Reading a nanobody interface on an alpha/beta fold hydrolase

The surface in question lay on an alpha/beta fold hydrolase from Pirellulaceae, where short stretches of helix met a run of loops and mixed hydrophobic side chains with polar and charged ones. The binder covering it was a 114-residue nanobody (VHH). Every structure and binding outcome here was computed, and none was measured.

Target sequence: MPAPSSHALILIHGLAAHWLIMSPLARRLQKQFGRVINWSYSSLWSGIERHGQQMAEQLQRLDDDPAVERIDLITHSMGGIIARLALAARLPAKMGRMVMLAPPNTGSHVARSLAPILGRICPPLMQLSDVERSFVASLPATTAVEIGIIAARHDLLVAEPRTHLSTEKEHIILPGMHSSLLWRKETAEQAAAFLASGRFRQNA

Starting nanobody: QVQLQESGGGLVQAGGSLRLSCAASGSIGIFVGMGWYRQAPGKQREFVAISWLTGTFYAGSVKGRFTISRDNAKNTVYLQMNSLEPEDTAVYYCNVALGGKQYWGQGTQVTVSA

Folding the sequences together gives this model.
Amino acid sequence: MPAPSSHALILIHGLAAHWLIMSPLARRLQKQFGRVINWSYSSLWSGIERHGQQMAEQLQRLDDDPAVERIDLITHSMGGIIARLALAARLPAKMGRMVMLAPPNTGSHVARSLAPILGRICPPLMQLSDVERSFVASLPATTAVEIGIIAARHDLLVAEPRTHLSTEKEHIILPGMHSSLLWRKETAEQAAAFLASGRFRQNA
Amino acid sequence: QVQLQESGGGLVQAGGSLRLSCAASGSIGIFVGMGWYRQAPGKQREFVAISWLTGTFYAGSVKGRFTISRDNAKNTVYLQMNSLEPEDTAVYYCNVALGGKQYWGQGTQVTVSA
């Protein structure tokens, strides 16, 4: 079922990425939503909690907008961590569902390796580390939103087991790598299915 | 192993204030995040506030009214709760995340009368 003009979709890109990386996904989904927001933020120089606050403000603006009846989220990588913080700050009354693409929900071994070298100029590297005392290990649980997770089979940046949440509704693995997952037609189709029905498609 | 002890709960009239404390004991160290959750009767436990070494984060329902702070030398986190409303009535739990595991205190009751 196509989304009516009152349904908003927010796309949130990851660390060291640009909103353009999400553009093919946004284009594939644009006919299904009345408003697709390919959210832009400076991913390198600020801590994740600041981005979480900014996203919470964006969600509140949509929640207050009388032209919007439902808000859905698709996130990539660090964008999922930003969304978890934003939803913990305040759950929008119009909140629909969230699909997380390759999220480092329990951290990234690559972030752990780079944090000692680059962490002072890129705080998110320390925050996304997979060590047990990391920022991502202490994040609030996300319990009020149905979450579908799509991991990439050959993800060299975020290991597939690290994408899980205890509160996830479904978790699937698609072929691809960390970023190339975004460009697959099947990724867009699976995300749309979960946002619409709360389930991923079972037929390939 | 982390053990957490909350204190400071009680009964207060709407508009009043309370200060909660949570002391962590057990293994020596600096915890990345120490925070507070609350659970009202018949509701799910909800996030209130968390303090990392680098900053703080609040639920929208308490932002501007509650202030979290920590004393790392004492392994203690505080929650200053001002302008309390009856909707703030709940058991407040201290929380620490370590090693991918969540540690919880026993909870302290906060009751806000109209």

Numbering runs sequentially along each chain, without an antibody scheme. At the start, the nanobody's CDR2 lay against the target's helices around E49, L85, A89 and S138, while CDR1 and CDR3 approached the loop carrying E132 and R133. Framework residue F47 rested on the target's A88 and P140, and framework G60 shared a backbone hydrogen bond with its A89. Each variant was made from the running best, initially this design, and compared with it.

1. The variant combining I50S and W52H, both in CDR2, was predicted to bind more weakly than the running best. The nanobody's W52 had lain against the target's E49, L85 and F135 and hydrogen-bonded to its S138, which I50 only grazed. With the smaller, more polar pair, no reliable binding pose emerged. Lost hydrophobic surface was a plausible cause, though the two changes could not be separated.

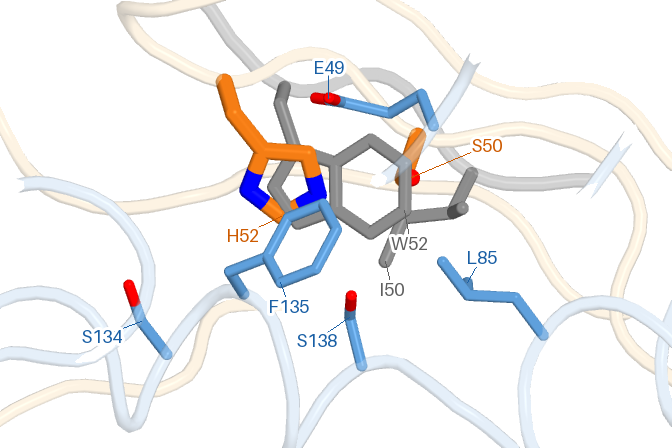
W52H and I50S near the target's E49, L85, F135 and S138, with old side chains in gray, new ones in orange and target residues in blue. These views use one predicted model apiece and draw its polar contacts as dashes; only those that persist from model to model count as bonds in the text.

2. For W52R alone, predicted affinity was far lower. Arginine is long and could in principle pair with the target's E49, but the complex no longer settled into a dependable arrangement. A flexible, charged side chain was probably a poor substitute for a broad ring lying on the target's L85 and F135.

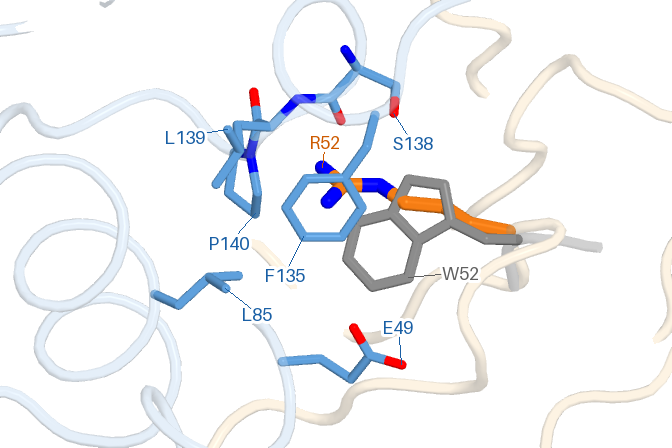
W52R laid onto the earlier design's pose, near the target's E49, L85, F135 and S138.

3. Carrying G33K in CDR1, the modelled complex appeared less stable. The glycine had only brushed the target's S138, and the lysine variant could not be placed with confidence. Glycine has no side chain, so that faint contact may have marked a spot with little room for one.

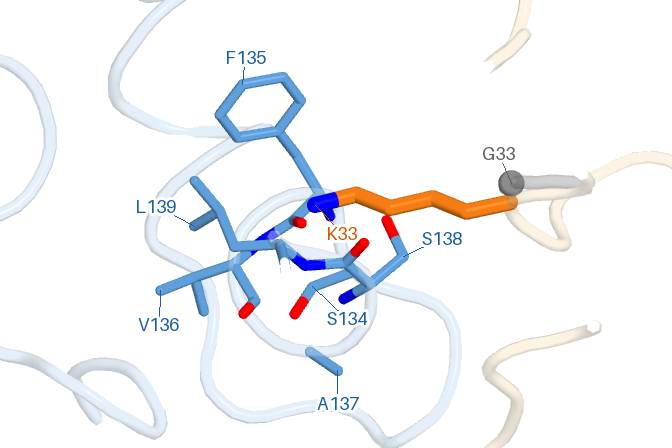
G33K laid onto the earlier design's pose, beside the target's S134 to L139.

4. With F57N in CDR2, the predicted binding outlook was strongly negative. The phenylalanine had spanned the target's E49, G52, Q53, L85 and A89, and asparagine left no convincing pose. A small polar amide presumably could not cover this shallow helical patch as the ring had.

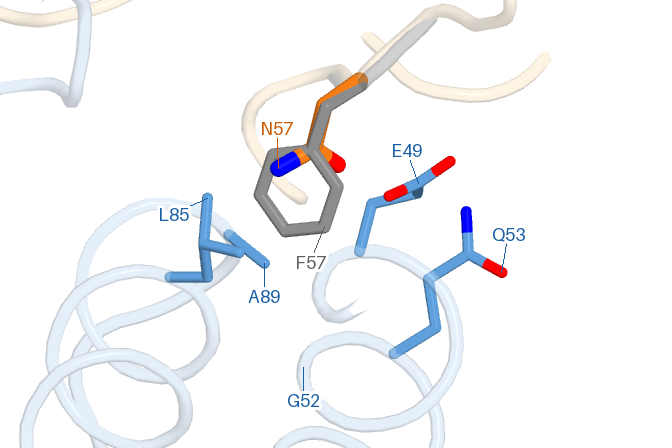
F57N laid onto the earlier design's pose, near the target's E49, G52, Q53, L85 and A89.

5. In the V32Y variant, predicted recognition of the target was far better. Valine at this CDR1 position had met only the target's R133, whereas tyrosine reached S134 and F135 as well. Elsewhere, the nanobody's K63 gained a hydrogen bond to the target's Q53. The larger ring probably filled space that valine had left open along the loop. V32Y was carried forward as the new running best.

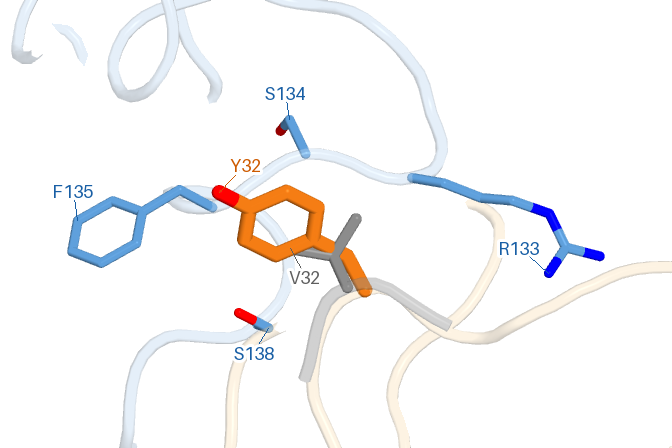
V32Y beside the target's R133, S134, F135 and S138.

6. G29S in CDR1 with I50T in CDR2 amounted to a predicted downgrade. G29 had skimmed the target's R133 and I50 had rested on its S138, but neither replacement kept a steady contact. The nanobody's Y37 gained a hydrogen bond to the backbone of the target's A141, while W52 lost its bond to S138. Trimming position 50 may have unsettled the nearby tryptophan, although G29S could also have contributed.

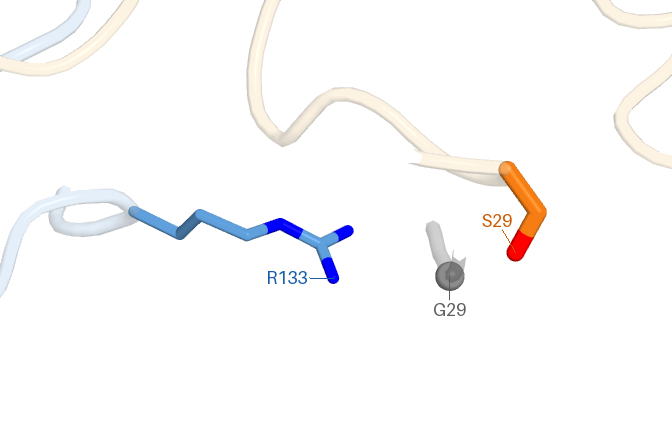
G29S near the target's R133.

7. The variant with I28E and G29E in CDR1 was expected to bind more strongly. Position 28 gave up a backbone hydrogen bond to the target's R133 and made no lasting contact as glutamate. E29, however, lay against that arginine and formed a salt bridge with it, where glycine had hardly reached. Pairing opposite charges was the likeliest explanation, though neither change was tested alone. Both joined the running best.

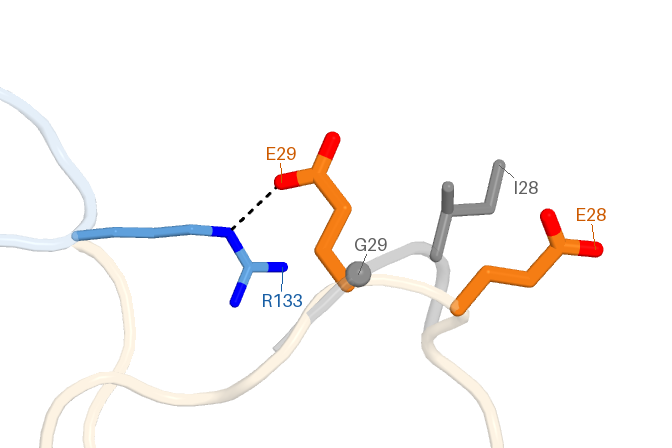
I28E and G29E near the target's R133.

8. For G33F in CDR1 with L98Y in CDR3, computed affinity was far lower. G33 had sat at the edge of the target's S138 and L98 against its R133, and the two new rings left no trustworthy pose. Crowding at position 33 would fit the earlier lysine result, but the tyrosine's share remained unknown.

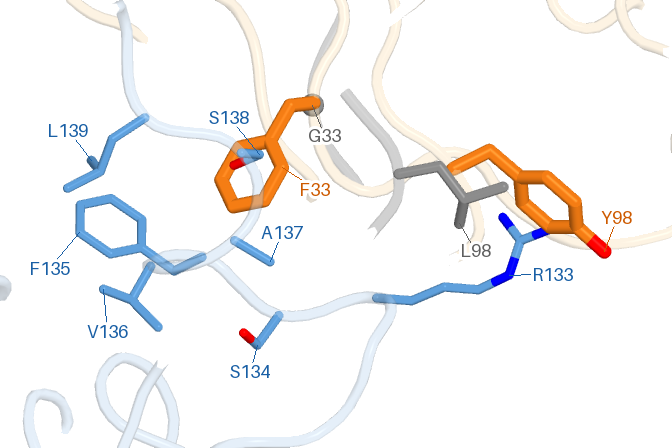
G33F and L98Y laid onto the earlier design's pose, along the target's R133 to L139.

9. With W52P, the predicted complex looked far less stable. The tryptophan had still been covering the target's E49, L85 and F135 and bonding to S138, and the proline variant had no well-defined placement. Proline offers neither a wide face nor a hydrogen-bond donor, and it constrains the backbone. All three replacements at position 52 suggested that the large indole ring was hard to match.

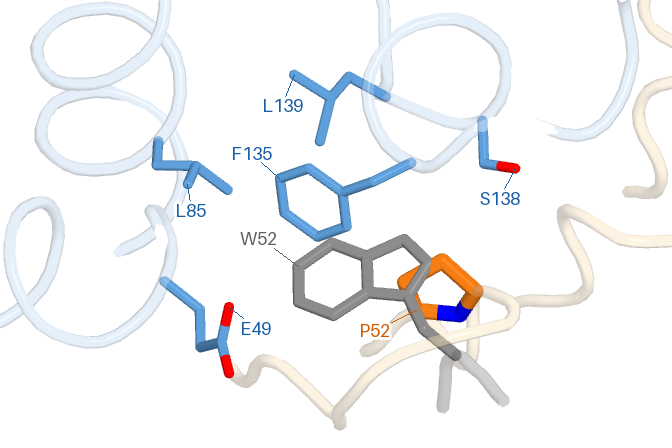
W52P near the target's E49, L85, F135, S138 and L139.

10. I30P in CDR1 with F57V in CDR2 had a sharply negative outlook for predicted binding. Proline kept position 30's backbone hydrogen bond to the target's R133, but valine retained only A89 from the phenylalanine's helical patch, and the nanobody's Y32 slipped off R133. New contacts from its I50, W52 and T54 to the target's P140, L139 and E49, respectively, did not compensate. Read alongside F57N, this hinted that position 57 needed breadth as well as hydrophobicity, though I30P may have mattered too.

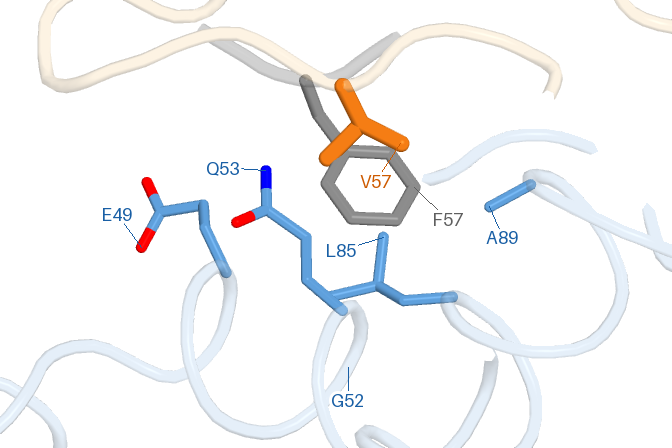
F57V near the target's E49, G52, Q53, L85 and A89.

11. In the A97W variant, modelled recognition was far poorer. This CDR3 alanine had lightly touched the target's A137 and S138. Tryptophan pressed more fully on both, but the nanobody's neighboring L98 lost its contact with the target's R133. The bulky ring may have displaced CDR3, so closer packing at one position need not mean a better fit overall.

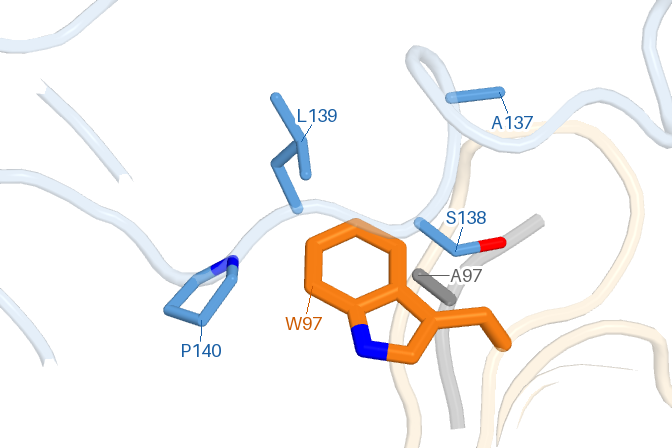
A97W beside the target's A137, S138, L139 and P140.

12. G55K with A59L, both in CDR2, came out as a large predicted downgrade. G55 had made no consistent target contact, A59 had just reached the target's A88 and A89, and the variant yielded no credible pose. Those sparse contacts did not explain the loss. Leucine may have crowded the target helix, or the loop may have needed glycine's flexibility.

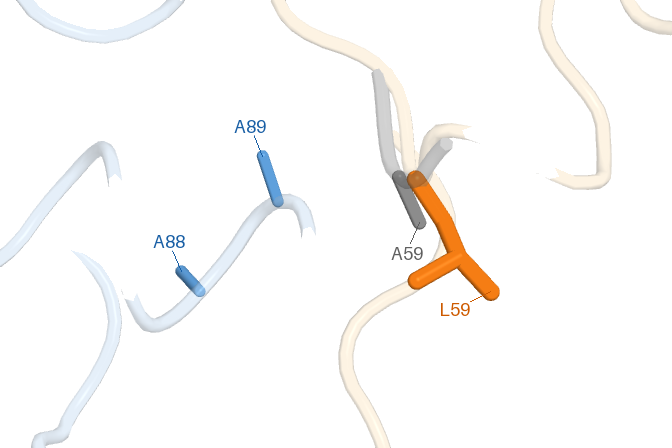
A59L laid onto the earlier design's pose, beside the target's A88 and A89.

13. The variant pairing I50F and T56V in CDR2 was expected to bind far more weakly. Before and after, these positions made only glancing contact with the target's S138 and E49, respectively. The nanobody's W52, however, lost both its packing on E49 and its hydrogen bond to S138. CDR3 gained backbone hydrogen bonds from A97 to the target's S138 and from G100 to its A137, apparently too little in exchange. As in variant 6, the cost may have come indirectly, through the tryptophan.

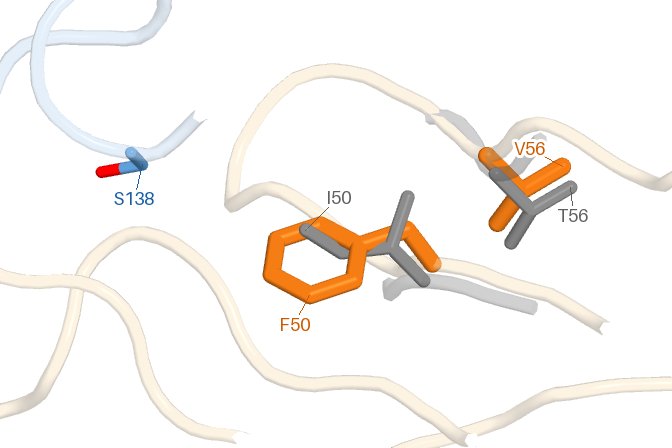
I50F and T56V, with the target's S138.

14. For L98I with G100K in CDR3, predicted affinity was higher. Leucine had rested on the target's R133, and isoleucine reached E132 as well. Lysine met the target's T106, where glycine had made no steady contact. In CDR1, E29 added a backbone hydrogen bond to R133 and F31 moved against that arginine, while Y32 left it. The gain may have reflected a wider, rearranged grip on the target's loops, and neither change could be credited alone. Both were carried forward.

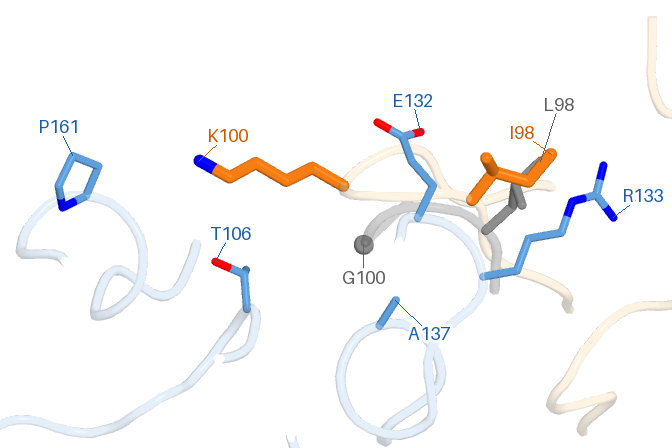
L98I and G100K near the target's T106, E132, R133, A137 and P161.

15. Carrying S27I in CDR1, the computed complex appeared far less stable. The serine had been hydrogen-bonding to the target's R133, and with isoleucine the nanobody's placement became uncertain. Replacing a small hydroxyl-bearing residue with a branched hydrocarbon probably deprived the arginine of a polar partner and may have crowded it.

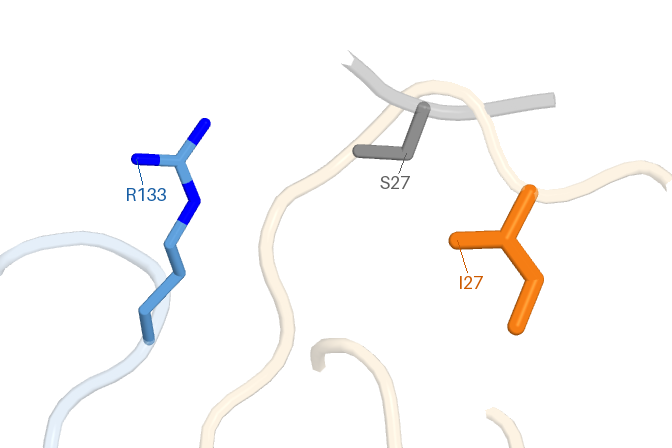
S27I beside the target's R133.

16. With F57G and Y58I in CDR2, the predicted outlook for binding was heavily negative. F57 had covered the target's E49, Q53, L85 and A89, while Y58 had only grazed A89. No reliable pose remained. Removing the ring at position 57 was the likelier cause, given F57N, although the effect of Y58I was not isolated.

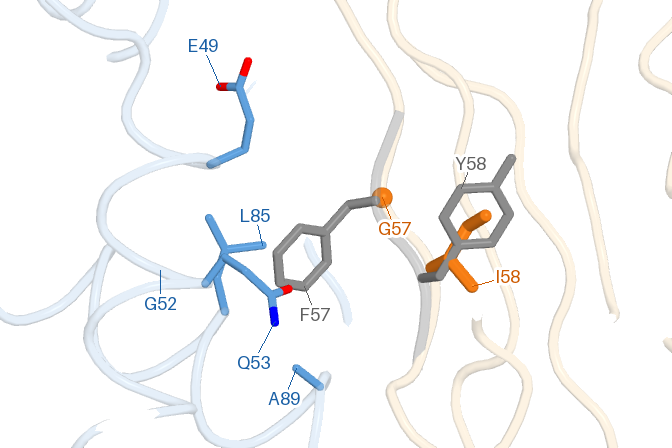
F57G and Y58I laid onto the earlier design's pose, near the target's E49, G52, Q53, L85 and A89.

The best design overall was variant 14, carrying I28E, G29E, V32Y, L98I and G100K. It was predicted to bind far better than the starting nanobody, and its interface was modelled with confidence.

Final nanobody: QVQLQESGGGLVQAGGSLRLSCAASGSEEIFYGMGWYRQAPGKQREFVAISWLTGTFYAGSVKGRFTISRDNAKNTVYLQMNSLEPEDTAVYYCNVAIGKKQYWGQGTQVTVSA

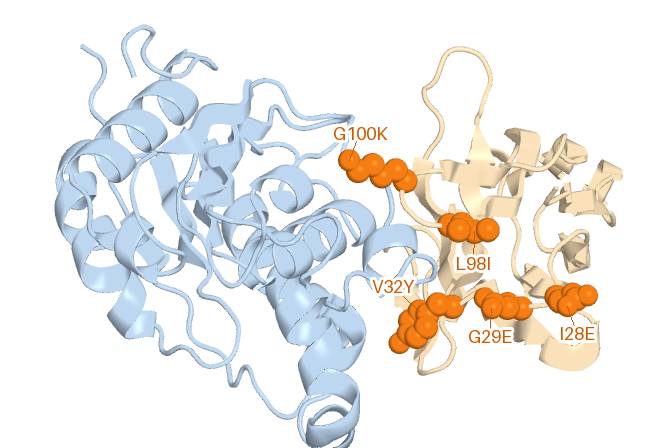
The whole final complex, with the target in pale blue, the nanobody in pale orange and side chains that differ from the start as orange spheres.

On this target, the predictions favored an aromatic core in the binder: W52 over the target's L85 and F135 with a hydrogen bond to S138, F57 across the helical patch from E49 to A89, and Y32 along S134 and F135. Around the target's R133, they favored polar partners, a serine at binder position 27 and a glutamate at 29, with F31 and I98 packed alongside. The binder's K100 extended the footprint to the target's T106, though the support for E29, I98 and K100 came only from paired changes. Framework residues Y37 and F47 covered the target's P140, and the binder's G60 and G99 supplied backbone hydrogen bonds to the target's A89 and E132.

The predictions argued against replacing the binder's W52 or F57, adding bulk at G33 or A97, or putting a hydrophobic branch at S27. More tentatively, they favored leaving I50, G55 and A59 alone, since every variant that altered them was predicted to bind less well, even though they made little or no contact themselves.